Side-chain changes in a minibinder against a bacterial heme-binding protein

A valine in a loop of the target, a bacterial heme-binding protein, sat among side chains from two helices of an 87-residue minibinder. Nonpolar residues continued the site beside it, with serines and charged groups around them. All structures and binding effects described here were computed, and none was measured.

Target sequence: MDPLKIAKQVAELVEQEADRRGISVTFCAIDAHGNLILKHRMPGANLISIEMSERKAYTCAALPVIKTADMTLLARPGESLYTFASVAGGRYTVLGGGVPLRIDGTFVAGIGVSGGTTEQDVEIVEAAVARLGQVNR

Starting binder sequence: SQEEYERFLDHAFNKMFDANDEVVARAKAGESKEEILAWLDEQFTEKAFNEFKKKHGFNDIDYDKYLKLWKDLAMAFRKYVAEMLSR

The predicted pose of the binder on its target:
Amino acid sequence: MDPLKIAKQVAELVEQEADRRGISVTFCAIDAHGNLILKHRMPGANLISIEMSERKAYTCAALPVIKTADMTLLARPGESLYTFASVAGGRYTVLGGGVPLRIDGTFVAGIGVSGGTTEQDVEIVEAAVARLGQVNR
Amino acid sequence: SQEEYERFLDHAFNKMFDANDEVVARAKAGESKEEILAWLDEQFTEKAFNEFKKKHGFNDIDYDKYLKLWKDLAMAFRKYVAEMLSR
């Protein structure tokens, strides 16, 4: 399994899904060791998307059993994960748009998308992953 | 304390990692989504939480606070597993 080839395929699908929605995003993929595999910034993606796509990817590489979107409500004041974002010096995020990427049950990378609203970031990454499964079937 | 919280999360996530490996193995063995989720639900009961506390030395923690954390993590993980098994 070539993680870089897979990350390139996902990045292209993410960019297509962002284009369909009229927005520019940054995509990031990070391996099981915390090392950057790939980061693609679409022209016009805002500066913060560079950092946030990486944090979403890192969170899902470190915790490859949860999507960041499913942590957001659990991190509100008074909720169980409220202080989670301060773990590991602030490298984690609970903002939606991060998912663990798996092929046939095998973890490949934590991936993250940032640049739209949180809902748009989630929609883009989920659609890209769904399409990747169709291509590699 | 924040240190206690982080230690609890470390052990809870490791349990989730081990459980996910078992989910994948069961799926490859042909178990249905419903059978796998039923097995998963048994791994994150309050009974399992109490066994987890004893195993990892969390006997003096705020019970209600950490049971809520346990349930919230289990719910998020269950949602992830259910979605993964539907692909």
């Amino acid at each position: 399994m070539d993680p870089l080839k897979i990350a390139k395929q996902v990045a292209e699908l993410v960019e297509q899904e962002a284009d369909r929605r009229g927005i520019s995003v940054t995509f990031c993929a990070i391996d099981a060791h915390g090392n950057l595999i790939l980061k693609h910034r679409m022209p016009g993606a805002n500066l913060i998307s560079i950092e946030m796509s990486e944090r979403k990817a890192y969170t899902c590489a470190a915790l490859p059993v949860i999507k960041t979107a499913d942590m957001t409500l659990l991190a509100r004041p008074g909720e169980s994960l409220y202080t989670f974002a301060s773990v590991a010096g602030g490298r984690y995020t609970v903002l939606g748009g991060g998912v663990p990427l798996r092929i046939d049950g095998t973890f490949v990378a934590g991936i993250g998308v940032s640049g739209g609203t949180t809902e748009q970031d989630v929609e883009i990454v989920e659609a890209a992953v769904a399409r990747l499964g169709q291509v590699n079937r | 304390s924040q240190e206690e919280y982080e230690r609890f999360l470390d052990h809870a996530f490791n349990k989730m990692f081990d459980a996910n490996d078992e989910v994948v193995a069961r799926a490859k063995a042909g178990e249905s989504k419903e059978e796998i989720l039923a097995w998963l639900d048994e791994q994150f009961t309050e009974k399992a939480f109490n066994e987890f506390k004893k195993k990892h030395g969390f006997n003096d923690i705020d019970y209600d606070k950490y049971l809520k954390l346990w349930k919230d993590l289990a719910m998020a993980f269950r949602k992830y597993v259910a979605e993964m098994l539907s692909r």

That valine, target Val65, met Met16, Phe17 and Asn20 from the binder's first helix and Phe77 and Tyr80 from its fourth. Each variant was made from, and compared with, the best design so far, called the working design.

Provided D72M and A76Y were present, the binder's predicted hold on the target loosened greatly. In the fourth helix, Asp72 had hydrogen-bonded to target Ser80, and Ala76 had rested against target Ile66. The variant could not be placed with confidence, so a lost hydrogen bond and crowding by the tyrosine were only possible explanations.

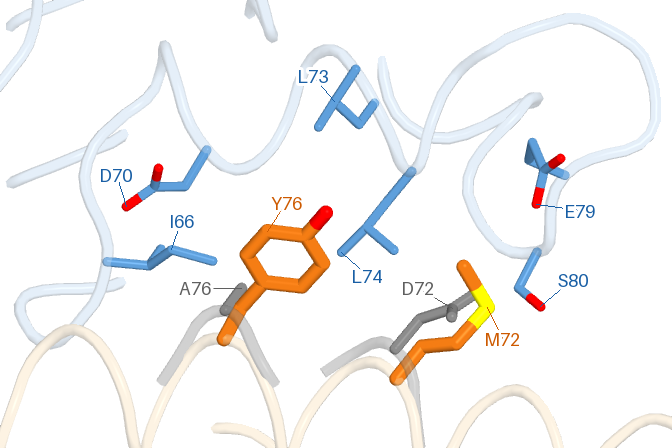
D72M and A76Y near target Ile66, Leu74 and Ser80, with old side chains gray, new ones orange and target residues blue. In every panel, a dashed line is a polar contact in that particular model; some don't hold up in repeat predictions, and the text doesn't count them.

In the F17D and L69P variant, predicted recognition of the target was poorer than in the working design. Binder Phe17 had covered target Leu63, Pro64 and Val65, whereas aspartate only grazed the last two. Proline stayed against target Ser80 but lost the backbone hydrogen bond made by binder Leu69. A charge beside a nonpolar patch or a proline within a helix could each have been responsible.

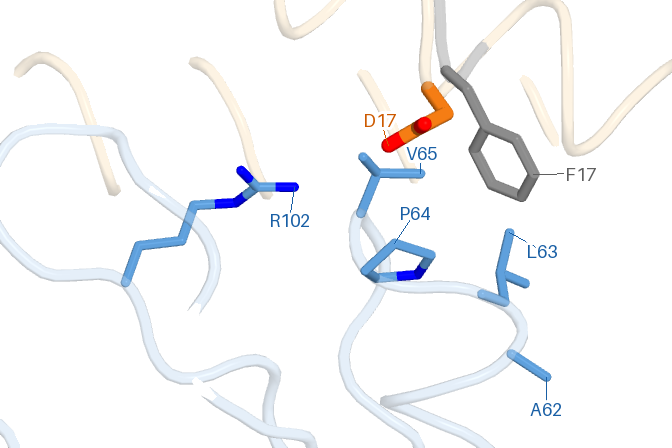
F17D beside target Leu63, Pro64 and Val65.

Under V24I and R87Q, predicted affinity went up, and both changes entered the working design. Isoleucine kept the first helix's contact with target Gly105. At the binder's end, Arg87 had paired with target Glu126 but also lain near the positive target Lys67; glutamine merely brushed target Val129. Fuller packing or relief of repulsion may have helped, but the two were not separated.

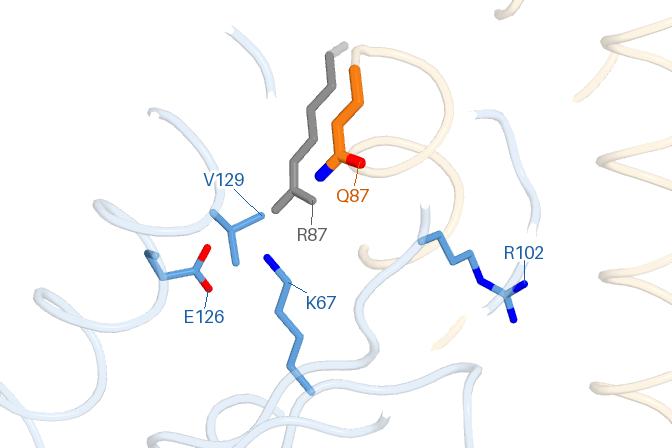
R87Q with target Lys67, Glu126 and Val129.

Q2T with M16V was expected to weaken binding sharply. Binder Gln2 had only skimmed target Thr83 and Ser86 in this model, and threonine made no lasting contact. Valine, like Met16 before it, lay against target Val65. The contacts did not explain so large a loss, although valine is shorter than methionine and less suited to a helix.

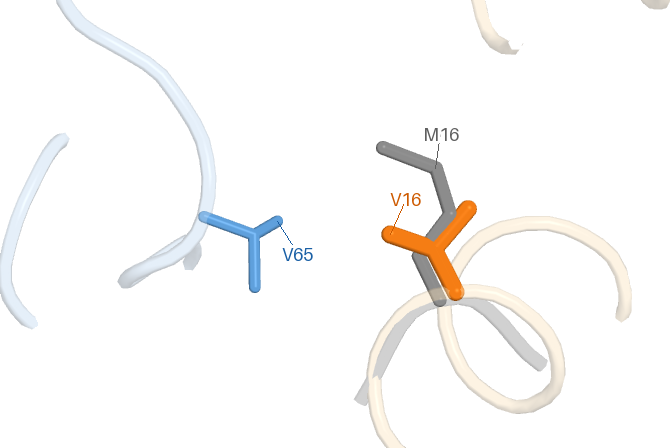
M16V next to target Val65.

With A76I present, the binder's modelled hold tightened greatly, and the change was carried forward. Alanine had reached only target Ile66, while isoleucine also reached target Asp70. On the first helix, binder Phe13 gained contacts with target Val65 and Phe84. The larger nonpolar side chain probably filled space that alanine had left empty between the fourth helix and the target.

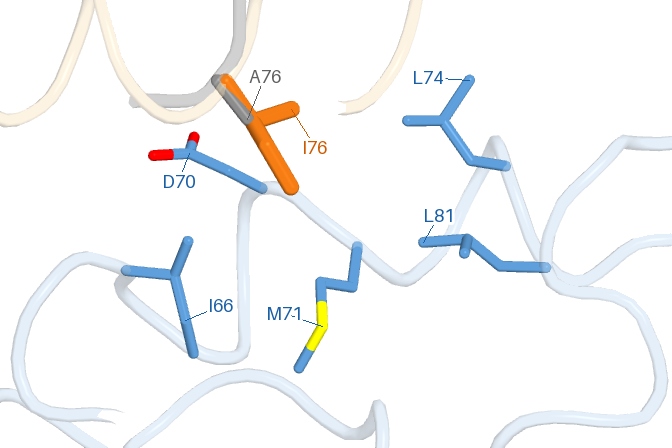
A76I among target Ile66, Asp70, Met71 and Leu74.

In the L73Y and I76V variant, computed recognition was far poorer. Tyrosine pressed against target Leu81, which binder Leu73 had scarcely reached, and valine kept both of Ile76's partners, target Ile66 and Asp70, with one carbon fewer. Binder Phe13 lost target Val65. The ring may have been too bulky, the valine too small, or both.

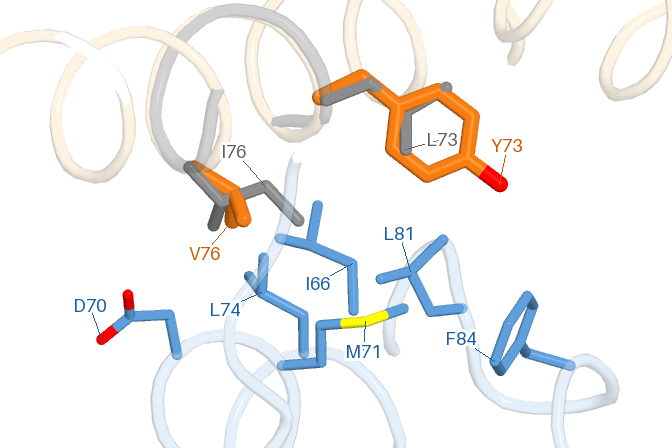
L73Y and I76V with target Ile66, Asp70 and Leu81.

Under A38K and M75R, predicted affinity held steady, and neither change was kept. Binder position 38, in the second helix, had no stable target contact with either residue. Arginine largely gave up the contact of binder Met75 with target Leu74, but binder Ile76 picked up that leucine, perhaps compensating.

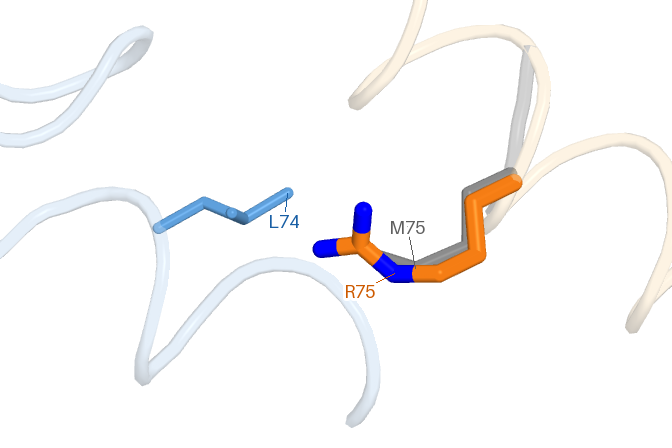
M75R beside target Leu74.

K79N with Y80L was expected to weaken binding. Asparagine abandoned the salt bridge between binder Lys79 and target Asp70. Binder Tyr80 had spread over target Val65, Ile66, Lys67 and Pro100 and hydrogen-bonded to target Arg102; leucine lost the lysine and the arginine. A charge pair and an aromatic ring went together, so the cost could not be assigned to either.

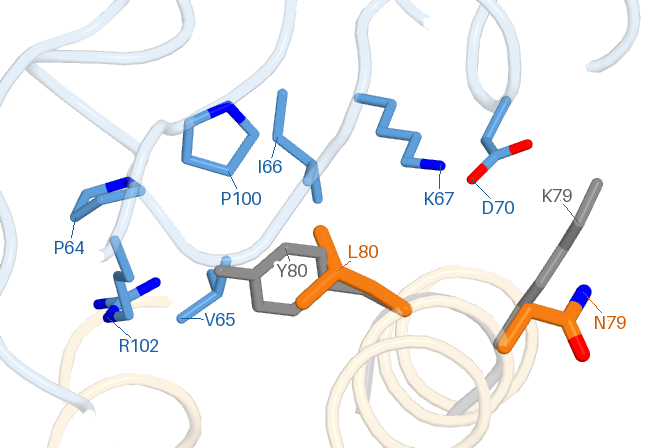
K79N and Y80L with target Val65, Lys67, Asp70, Pro100 and Arg102.

When L9I and N20F were present, the predicted hold stayed about the same. In the first helix, isoleucine settled against target Phe84, which Leu9 had touched only lightly. Phenylalanine kept Asn20's contact with target Val65 and added target Arg102, while binder Ile24 lost target Gly105. The new contacts brought no clear net benefit, and the working design stood.

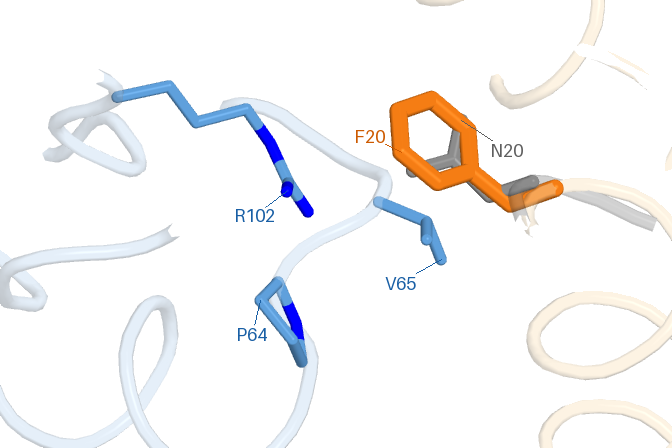
N20F near target Pro64, Val65 and Arg102.

In the N20M variant, predicted recognition was roughly equal to that of the working design. Methionine also extended from target Val65 to target Arg102. Since a small amide and a longer nonpolar chain served about equally, binder position 20 seemed to lie on a tolerant edge of the interface.

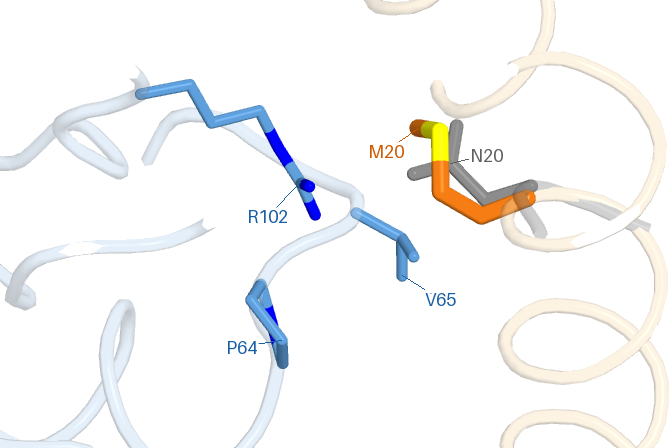
N20M near target Pro64, Val65 and Arg102.

Under L69E, computed affinity went down. Both leucine and glutamate lay against target Ser80, but binder Gln2 lost its hydrogen bond to target Thr83, and binder Phe13 lost target Phe84. Partly covering a carboxylate strips away water that it holds tightly, which may have made glutamate a poor fit against a target loop already carrying Glu79.

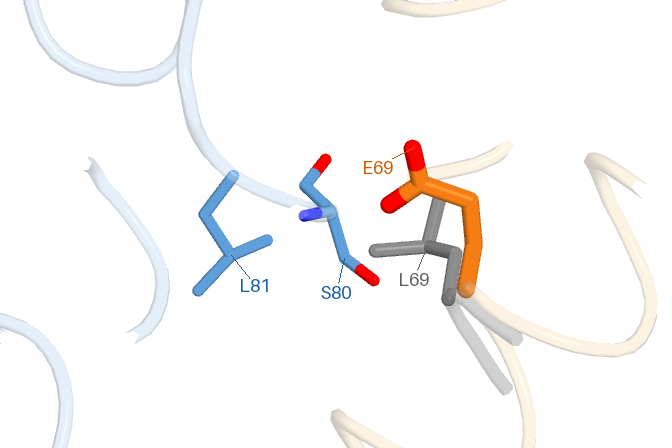
L69E beside target Ser80 and Leu81.

L9N was expected to weaken binding severely. Binder Leu9 had made only glancing contact with target Phe84 and Val87, and asparagine did likewise with target Leu81 and Phe84. Further off, binder Tyr80 lost target Lys67. These small shifts hardly accounted for the result. Because isoleucine had been tolerated here, a plausible reading was that the nonpolar surroundings left an amide without hydrogen-bond partners.

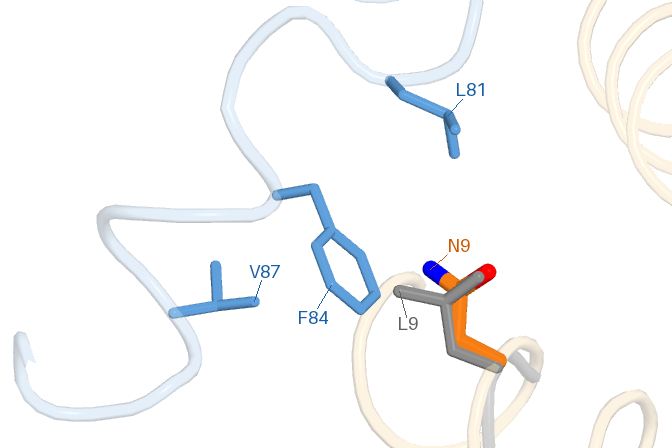
L9N among target Leu81, Phe84 and Val87.

With F17I and Y80F in place, the binder's modelled hold was essentially unchanged. Isoleucine retained target Pro64 and Val65 but not Leu63. Phenylalanine retained target Val65, Ile66 and Pro100, giving up target Lys67 and the hydrogen bond to target Arg102. That bond therefore looked dispensable, at least in this pairing, though neither change was adopted.

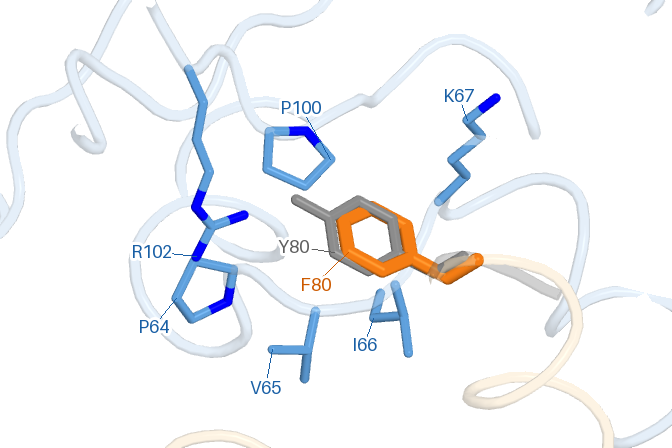
Y80F with target Val65, Ile66, Pro100 and Arg102.

In the Q2E variant, predicted recognition about matched that of the working design. There, binder Gln2 hydrogen-bonded to target Thr83 and Ser86, whereas glutamate found no steady partner. Bonds near an exposed helix end compete with water, which may be why losing them cost so little.

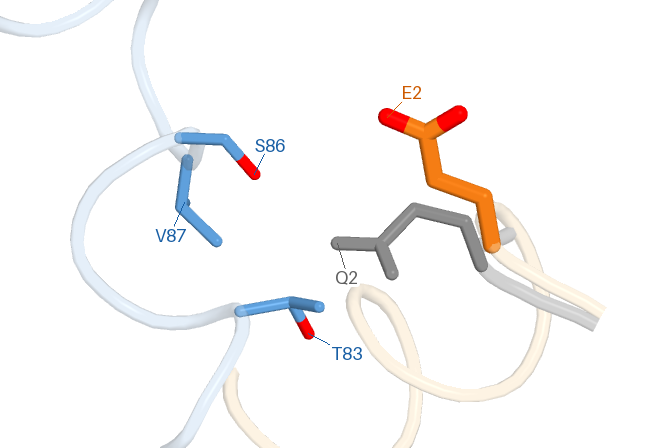
Q2E near target Thr83, Ser86 and Val87.

Under K28Y, predicted affinity stayed level. Lys28, late in the binder's first helix, had just reached target Asp104, and tyrosine formed a hydrogen bond to that residue's backbone. An added polar contact at the rim apparently offered little over contact with solvent.

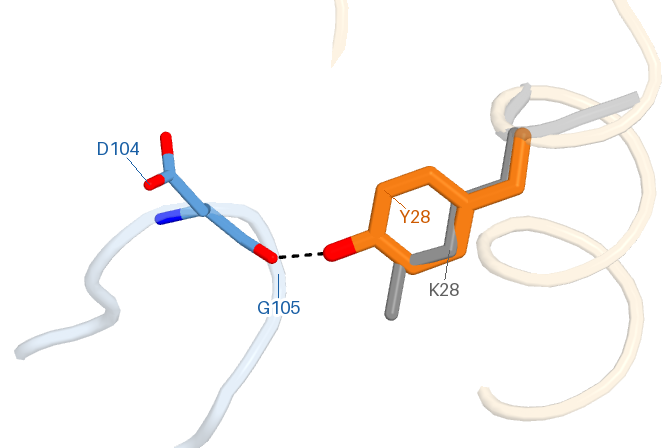
K28Y beside target Asp104 and Gly105.

D72F was expected to weaken binding drastically. Binder Asp72 had leaned on target Leu74 and hydrogen-bonded to target Ser80, despite the nearby negative charge of target Glu79. With phenylalanine, as in the earlier variant containing methionine here, no reliable bound arrangement emerged. This suggested a need for a short, polar side chain, although size and hydrogen bonding were not tested apart.

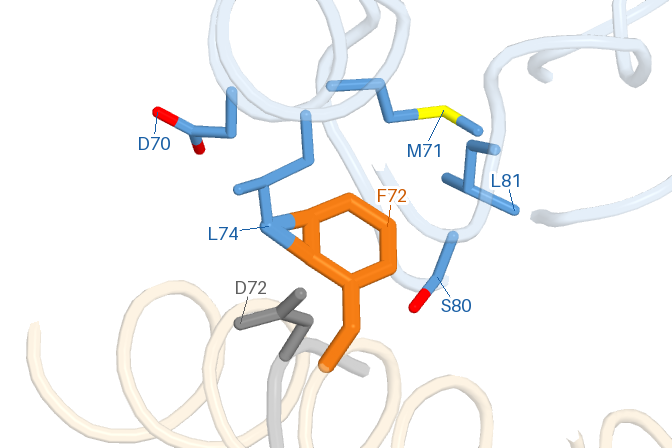
D72F with target Leu74, Ser80 and Leu81.

Provided Y5W was present, the computed hold remained much as it was. Tryptophan preserved binder Tyr5's hydrogen bond to the backbone of target Ser80 and added packing against target Leu81 and Phe84. Meanwhile binder Phe13 lost that same phenylalanine and binder Glu6 lost target Val87, so the larger ring may simply have redistributed the packing.

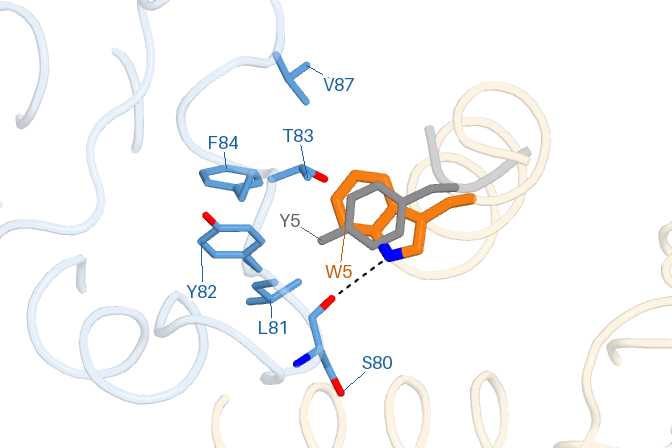
Y5W near target Ser80, Leu81 and Phe84.

In the I61V variant, predicted recognition was on a par with the working design. This position lay in a binder loop, and neither residue made sustained contact with the target. Removing one carbon there presumably left the binding face undisturbed.

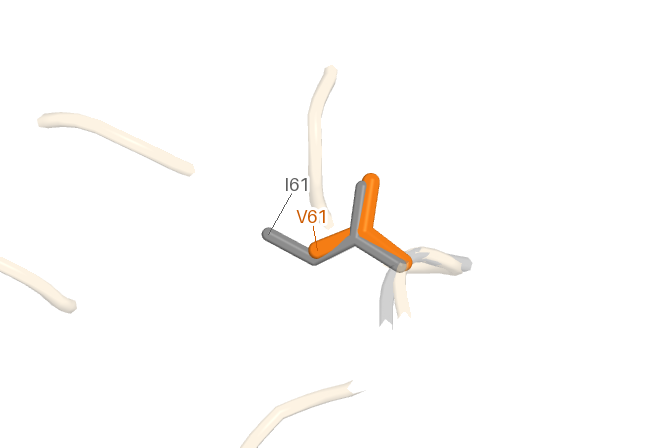
I61V, with no target residue close enough to be drawn.

Under Y80Q, predicted affinity fell. Glutamine still touched target Val65 and Lys67 but lost target Ile66, Pro100 and the hydrogen bond to Arg102. The phenylalanine variant had managed without that bond, so the loss of the ring's broad nonpolar surface was the likelier cause.

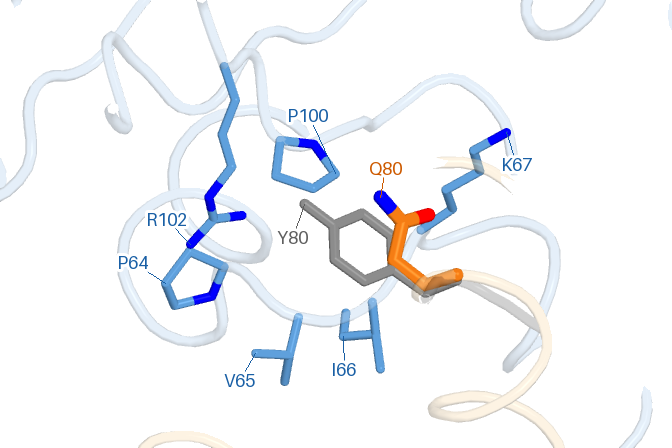
Y80Q with target Val65, Ile66, Lys67, Pro100 and Arg102.

The best design overall carried V24I, A76I and R87Q. It was predicted to bind far better than the starting design, and its interface was modelled with confidence.

Final binder sequence: SQEEYERFLDHAFNKMFDANDEVIARAKAGESKEEILAWLDEQFTEKAFNEFKKKHGFNDIDYDKYLKLWKDLAMIFRKYVAEMLSQ

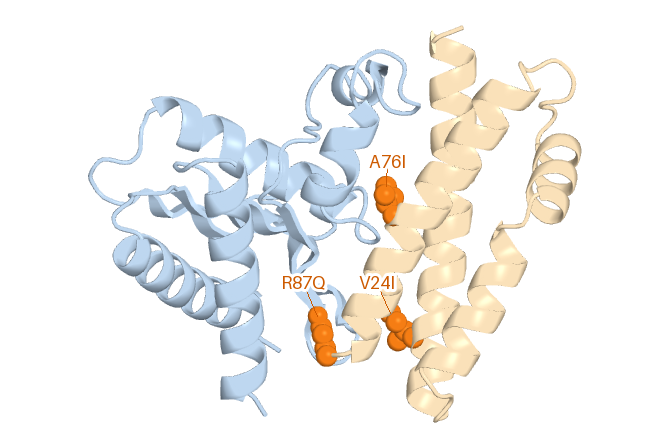
The whole final complex, with the target pale blue, the binder pale orange and the side chains that differ from the start as orange spheres.

The predictions favored a binder that wrapped target Val65 and Ile66 in nonpolar side chains. The clearest preferences were for isoleucine at binder position 76, an aromatic ring at 80, and a nonpolar residue such as leucine or isoleucine at 9, facing target Phe84. Beside this packing, they favored keeping binder Asp72 and Leu69 against target Ser80. Support for binder Met16, a nonpolar residue at 17, Leu73 and Lys79, as well as for Ile24 and Gln87, came only from paired changes. Binder Phe13 and Phe77 also lined the interface but were never varied.

The substitutions tried at binder positions 2, 5, 20, 28 and 75 could be accommodated in at least one variant each, and extra contacts there brought no predicted gain. The changes to avoid were a bulky nonpolar group at 72, an amide at 9 or 80, and a negative charge at 69. With less certainty, the predictions also disfavored valine at 16 or 76, aspartate at 17, proline at 69, and tyrosine at 73 or 76.